Interviewer: What is the target, and where is the site?

Designer: It is a Streptococcus criceti transcriptional regulator with a Firmicutes-type TetR C-terminal domain. The site is a mostly helical surface mixing hydrophobic and polar side chains. Every structure and outcome here is predicted; nothing comes from measurement.

Interviewer: The target sequence, possibly just one domain, is: MEEACRPVAKDLSHITPAENRLFLNNILHAVDHNRFIIHQLLTSQPASFSAAFHQMIVTTNLEGSHEHGLTIDPASIHIFSGAIVSFVNYWLLDTNLSLEKAQEKLFATIGNLRLT

The starting design, a 66-residue minibinder, is: SISDLAEEIIEAMREGDEERAEELLDELEEEIEEMRDDSSSAFGSSAVIALEAIYVYLKELRKKRQ

Each round mutates the best binder so far, the incumbent. How does E7L with I49T change affinity?

Designer: It lowers predicted affinity, so the starting design stays. Binder Glu7, in helix 1, rests against target Phe36, while binder Ile49, in helix 3, nestles among target Phe23, Phe53, Met56, Ile57 and Thr60. The variant has no reliable pose. A smaller, polar threonine probably suits that greasy patch poorly, but the two mutations aren't separated.

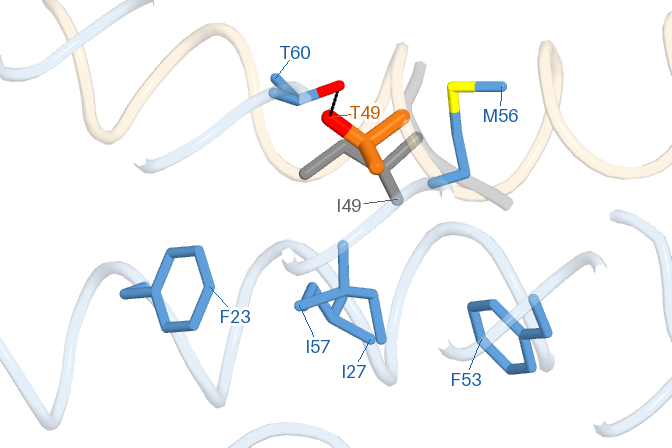
I49T, with the old side chain gray, the new one orange, and target residues including Phe23, Phe53 and Met56 blue. Only one of the repeated predictions is pictured each time, with dashes for its possible hydrogen bonds; the discussion ignores those that don't recur across predictions.

Interviewer: Good or bad for binding: S3P?

Designer: Bad, by prediction. Binder Ser3, early in helix 1, only grazes target Asn34 and Ile37, and with proline the binder's placement becomes uncertain. Proline removes the hydroxyl and constrains the backbone, and either could matter.

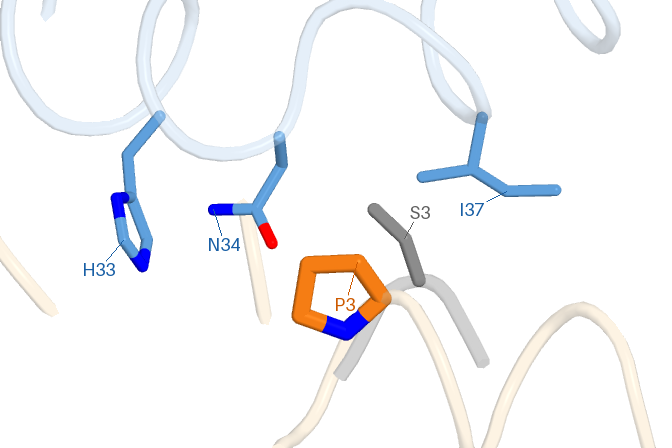
S3P beside target His33, Asn34 and Ile37.

Interviewer: Does I54F weaken or strengthen binding?

Designer: It weakens modelled binding. Ile54, on the binder's helix 3, fits against target Ile38, Leu41 and Phe49, and the variant can't be placed with confidence. Phenylalanine is hydrophobic too, so the trouble may be a ring too bulky for the space.

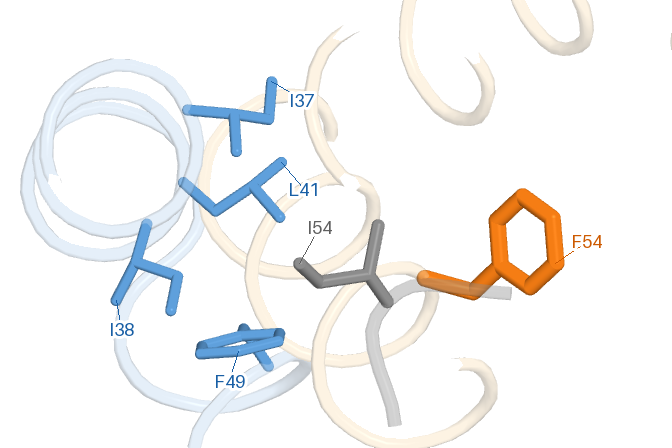
I54F laid onto the earlier design's pose, with target Ile37, Ile38, Leu41 and Phe49.

Interviewer: Can you tell me how binding shifts, if at all, with E52K?

Designer: It is predicted to shift downward. Binder Glu52, in helix 3, lies against target Met56, and lysine leaves the pose unresolved. The charge is reversed, but a contact with methionine doesn't explain why that should hurt.

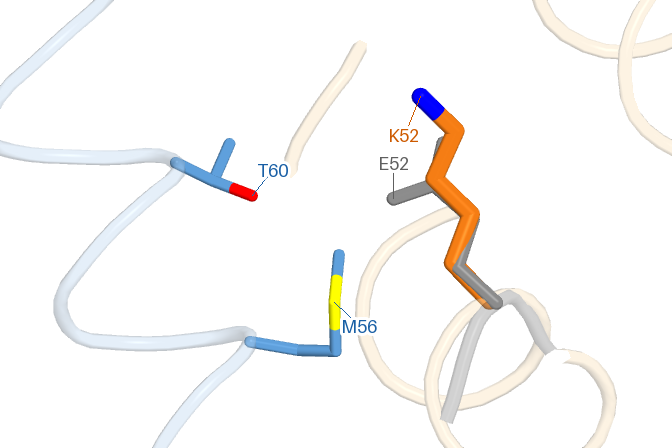
E52K near target Met56 and Thr60.

Interviewer: How does S41D change affinity?

Designer: It raises predicted affinity greatly, and this variant becomes the incumbent. Ser41, in the binder's loop before helix 3, has no stable target contact. Aspartate just brushes target Phe23, while binder Phe43 loses its packing against target Glu19 and Phe23. Those contacts don't account for the gain; perhaps aspartate favors a useful loop shape.

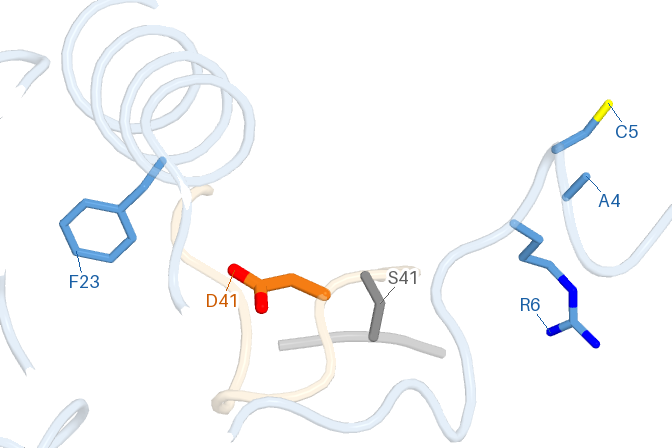
S41D with target Ala4, Cys5, Arg6 and Phe23.

Interviewer: With Asp41 carried forward, is A50V good or bad for binding?

Designer: Bad, in the computed comparison. Binder Ala50, in helix 3, sits against target Phe53. Valine keeps that contact and reaches target Ala30 and Val31, and binder Ile49 picks up target Ile27. However, binder Ser46 loses its hydrogen bond to target Asn26. The extra bulk may nudge the helix, trading a polar anchor for more packing.

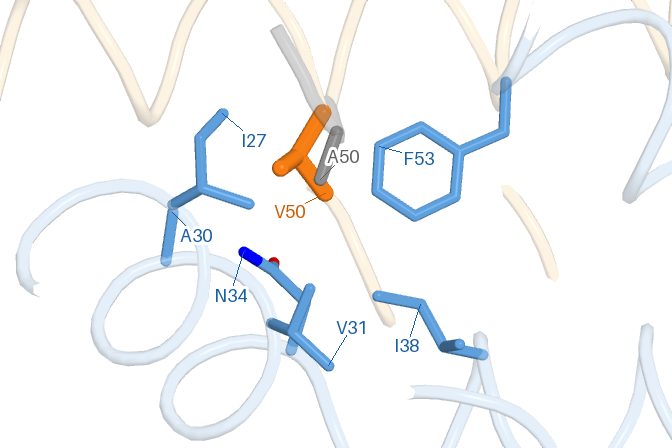
A50V among target Ile27, Ala30, Val31 and Phe53.

Interviewer: Does S3G with A47V weaken or strengthen binding?

Designer: The pair sharply weakens predicted binding. In the incumbent, binder Ser3 hydrogen-bonds to target Asn34 and leans on target Ile37, while binder Ala47, in helix 3, skims target Asn26 and Ala30. No dependable pose remains. Glycine removes the hydroxyl and tends to loosen helices, and valine could crowd the interface, so either may be responsible.

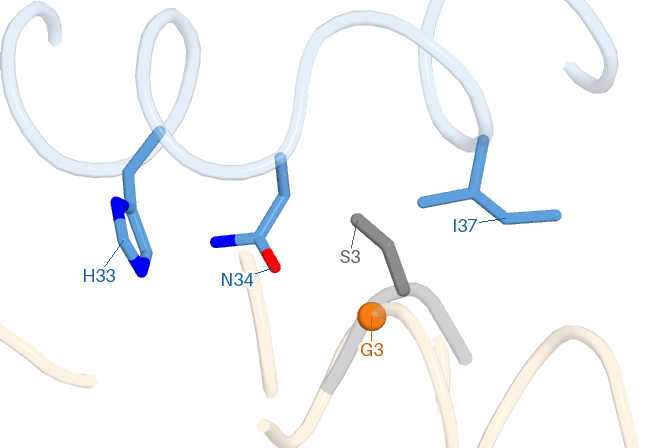
S3G beside target His33, Asn34 and Ile37.

Interviewer: How does binding shift, if at all, with A6E and A42R?

Designer: Modelled binding shifts far downward. Ala6, in the binder's helix 1, rests on target Ile37, and Ala42, in its loop, lightly touches target His68. The variant's position is uncertain. Putting a charged glutamate against isoleucine is plausibly costly, though the arginine may contribute.

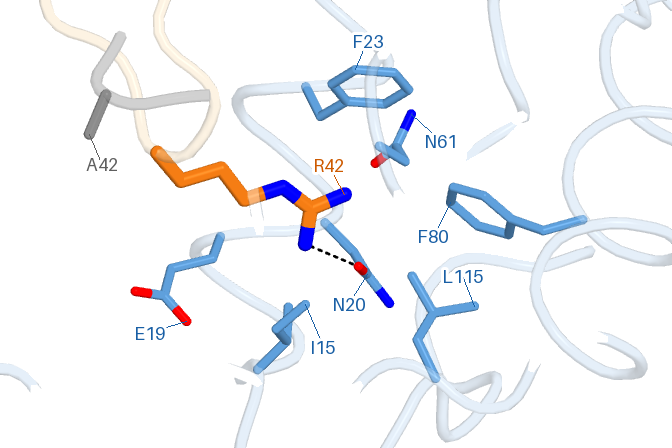
A42R with target residues including Glu19, Asn20 and Phe23.

Interviewer: What does D41Y do to affinity?

Designer: It lowers expected affinity a great deal. Binder Asp41 makes only glancing contact with target Phe23, and tyrosine yields no trustworthy pose, despite that potential aromatic partner. Since aspartate beats both serine and tyrosine, a short, negatively charged side chain may suit this loop.

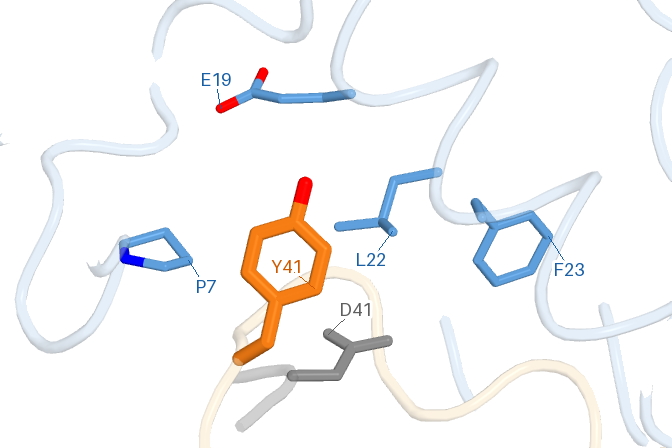
D41Y laid onto the earlier design's pose, with target Pro7, Glu19, Leu22 and Phe23.

Interviewer: Good or bad for binding: Y57H?

Designer: Good, by prediction, and it joins S41D in the incumbent. Binder Tyr57, in helix 3, lies against target Leu41, Gln45, Ser48 and Phe49. Histidine keeps those contacts and adds a hydrogen bond to target Ser48. A smaller ring with polar nitrogens seems to suit this border between hydrophobic and polar surface.

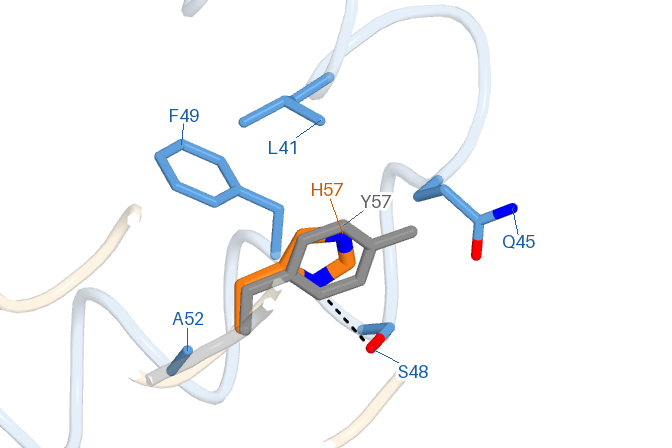
Y57H among target Leu41, Gln45, Ser48 and Phe49.

Interviewer: Does S3A with A53G weaken or strengthen binding?

Designer: It greatly weakens computed binding. Binder Ser3 hydrogen-bonds to target Asn34, and binder Ala53, in helix 3, tucks against target Phe49 and Phe53. The variant has no convincing placement. One mutation removes a hydroxyl, and the other removes a packed methyl group and may soften the helix; their shares of the loss are unknown.

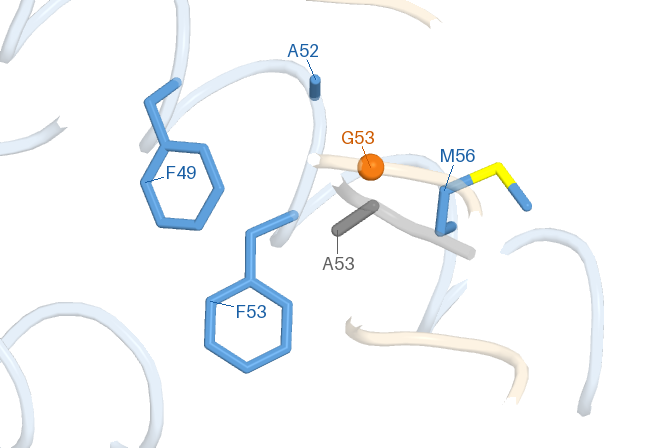
A53G facing target Phe49, Ala52, Phe53 and Met56.

Interviewer: Can you say how binding shifts with E7R and L51Y?

Designer: It shifts steeply downward in the prediction. Binder Glu7 rests on target Phe36, whereas arginine merely grazes target Ile37. Binder Leu51, in helix 3, hardly reaches target Asn34, whereas tyrosine hydrogen-bonds to it and packs against both it and target Ala30. Binder Ala42 also gains a backbone hydrogen bond with target His68. Losing the Phe36 contact or reversing the charge may outweigh these gains, but neither mutation is isolated.

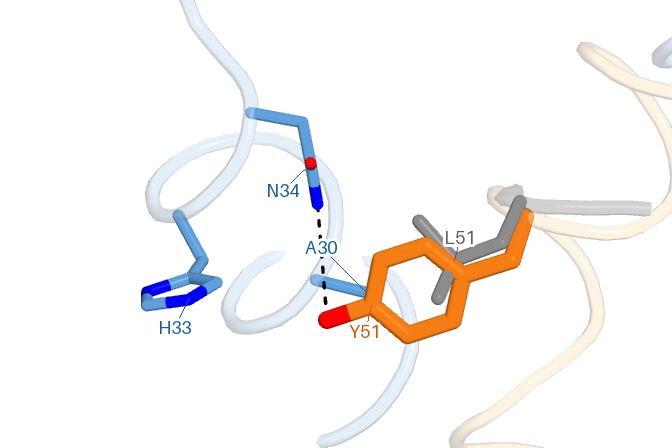
L51Y beside target Ala30, His33 and Asn34.

Interviewer: How does S45I change affinity?

Designer: It lowers predicted affinity substantially. At this position, early in the binder's helix 3, serine and isoleucine both just brush target Thr60, so the contacts offer no explanation. A branched hydrophobic side chain may be awkward where so little of the target covers it.

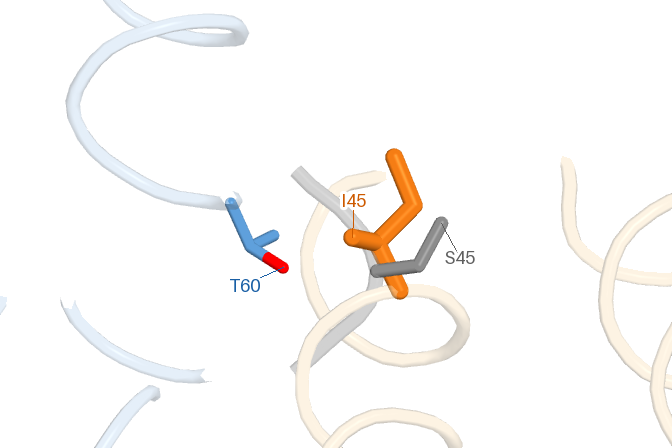
S45I near target Thr60.

Interviewer: Is G44E good or bad for binding?

Designer: Very bad, as modelled. Binder Gly44 begins helix 3 and has no consistent target contact, yet glutamate leaves the pose in doubt. Glycine may allow a backbone turn that glutamate resists, which would affect the interface indirectly.

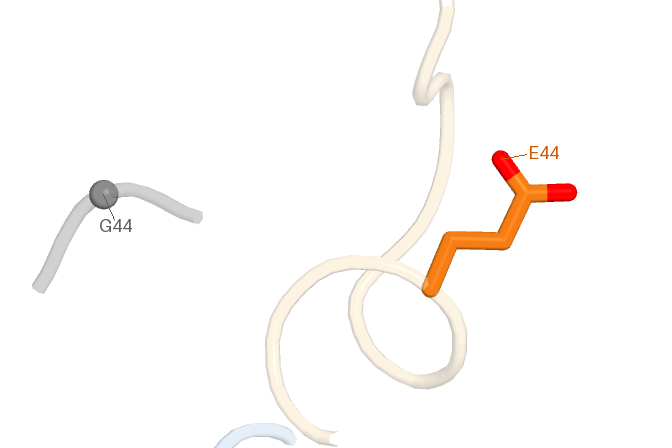
G44E laid onto the earlier design's pose, with no target residue close enough to draw.

Interviewer: Does A42E with L61Q weaken or strengthen binding?

Designer: It strengthens predicted binding, and both mutations enter the incumbent. Binder Leu61, in helix 3, scarcely meets target Gln45; glutamine packs against it and hydrogen-bonds to both it and target Ser48. Binder His57 gains a hydrogen bond to target Gln45, and binder Ile2 settles against target Asn34. In the binder's loop, Ala42 skims target His68, while Glu42 sits near the like-charged target Glu19. The polar network looks the likelier benefit, but neither mutation appears alone.

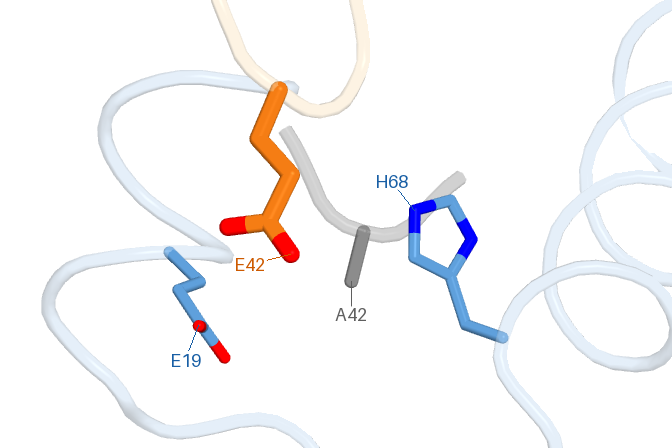
A42E, with the old binder laid onto the new pose, near target Glu19 and His68.

Interviewer: How does binding shift, if at all, with I10H?

Designer: Computed binding shifts far downward. Binder Ile10, in helix 1, lightly touches target Ile37, Gln40 and Leu41, and histidine presses against that Ile37. Binder Ser3 trades its hydrogen bond to target Asn34 for simple packing, binder Ile2 loses that asparagine, and binder Ala53 loses target Phe49. The polar ring may disturb how both helices sit.

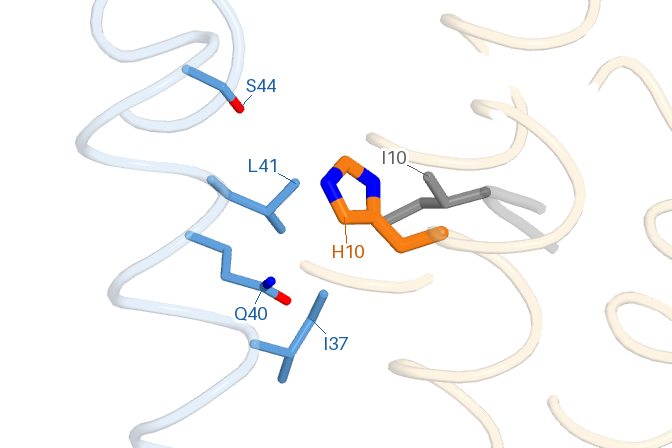
I10H beside target Ile37, Gln40, Leu41 and Ser44.

Interviewer: How does E52L change affinity?

Designer: It lowers expected affinity sharply. Binder Glu52 lies along target Met56, and although leucine is a natural partner for methionine, no reliable pose emerges. With lysine also losing here, the negative charge may matter, though the contacts don't show how.

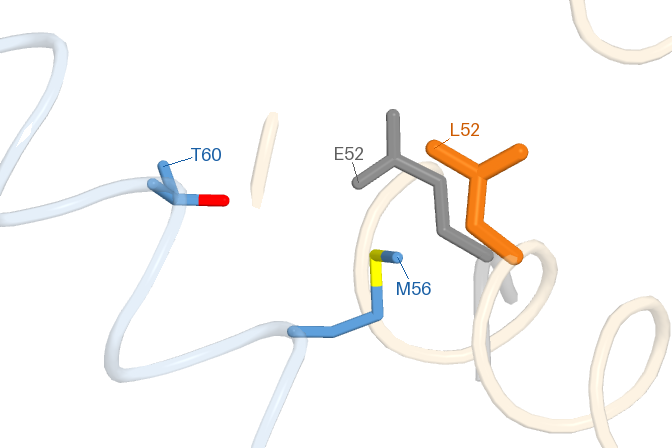
E52L near target Met56 and Thr60.

Interviewer: Which design is best overall?

Designer: The incumbent carrying S41D, A42E, Y57H and L61Q. It is predicted to bind far better than the start, with a confidently modelled interface. Its sequence is: SISDLAEEIIEAMREGDEERAEELLDELEEEIEEMRDDSSDEFGSSAVIALEAIYVHLKEQRKKRQ

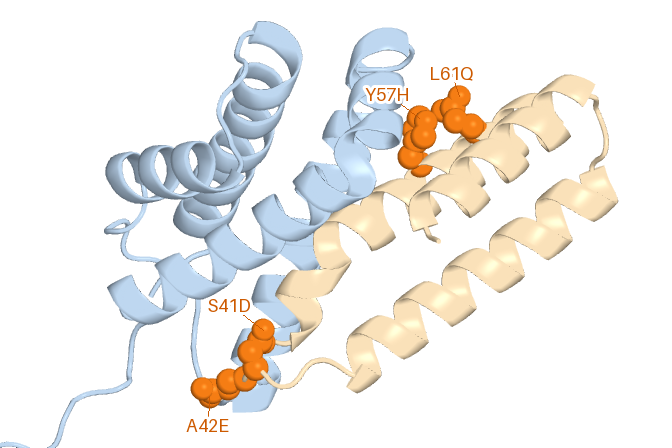
The whole final complex, with the target pale blue, the binder pale orange, and side chains that differ from the start as orange spheres.

Interviewer: What does this target want from a binder?

Designer: The predictions favor a closely fitted hydrophobic face on helix 3. Binder Ile49 and Ile54 cover the patches around target Phe23, Phe53 and Phe49, binder Ala50 and Ala53 supply small side chains against the rings, and binder Val56 meets target Ala52 and Met56.

Around that face, they favor polar partners: binder His57 and Gln61 for target Gln45 and Ser48, and binder Asp41 and Ser46, which both hydrogen-bond to target Asn26 in the final model. On helix 1, binder Ile2 and Ser3 engage target Asn34, while binder Ala6 and Glu7 meet target Ile37 and Phe36, respectively.

They also favor keeping the binder's Ile10, Gly44, Ser45 and Glu52. They argue against extra bulk at binder positions 50 and 54, proline at 3 and tyrosine at 41. Less certainly, since the evidence comes from paired mutations, they argue against trimming the hydrophobic face or making it polar.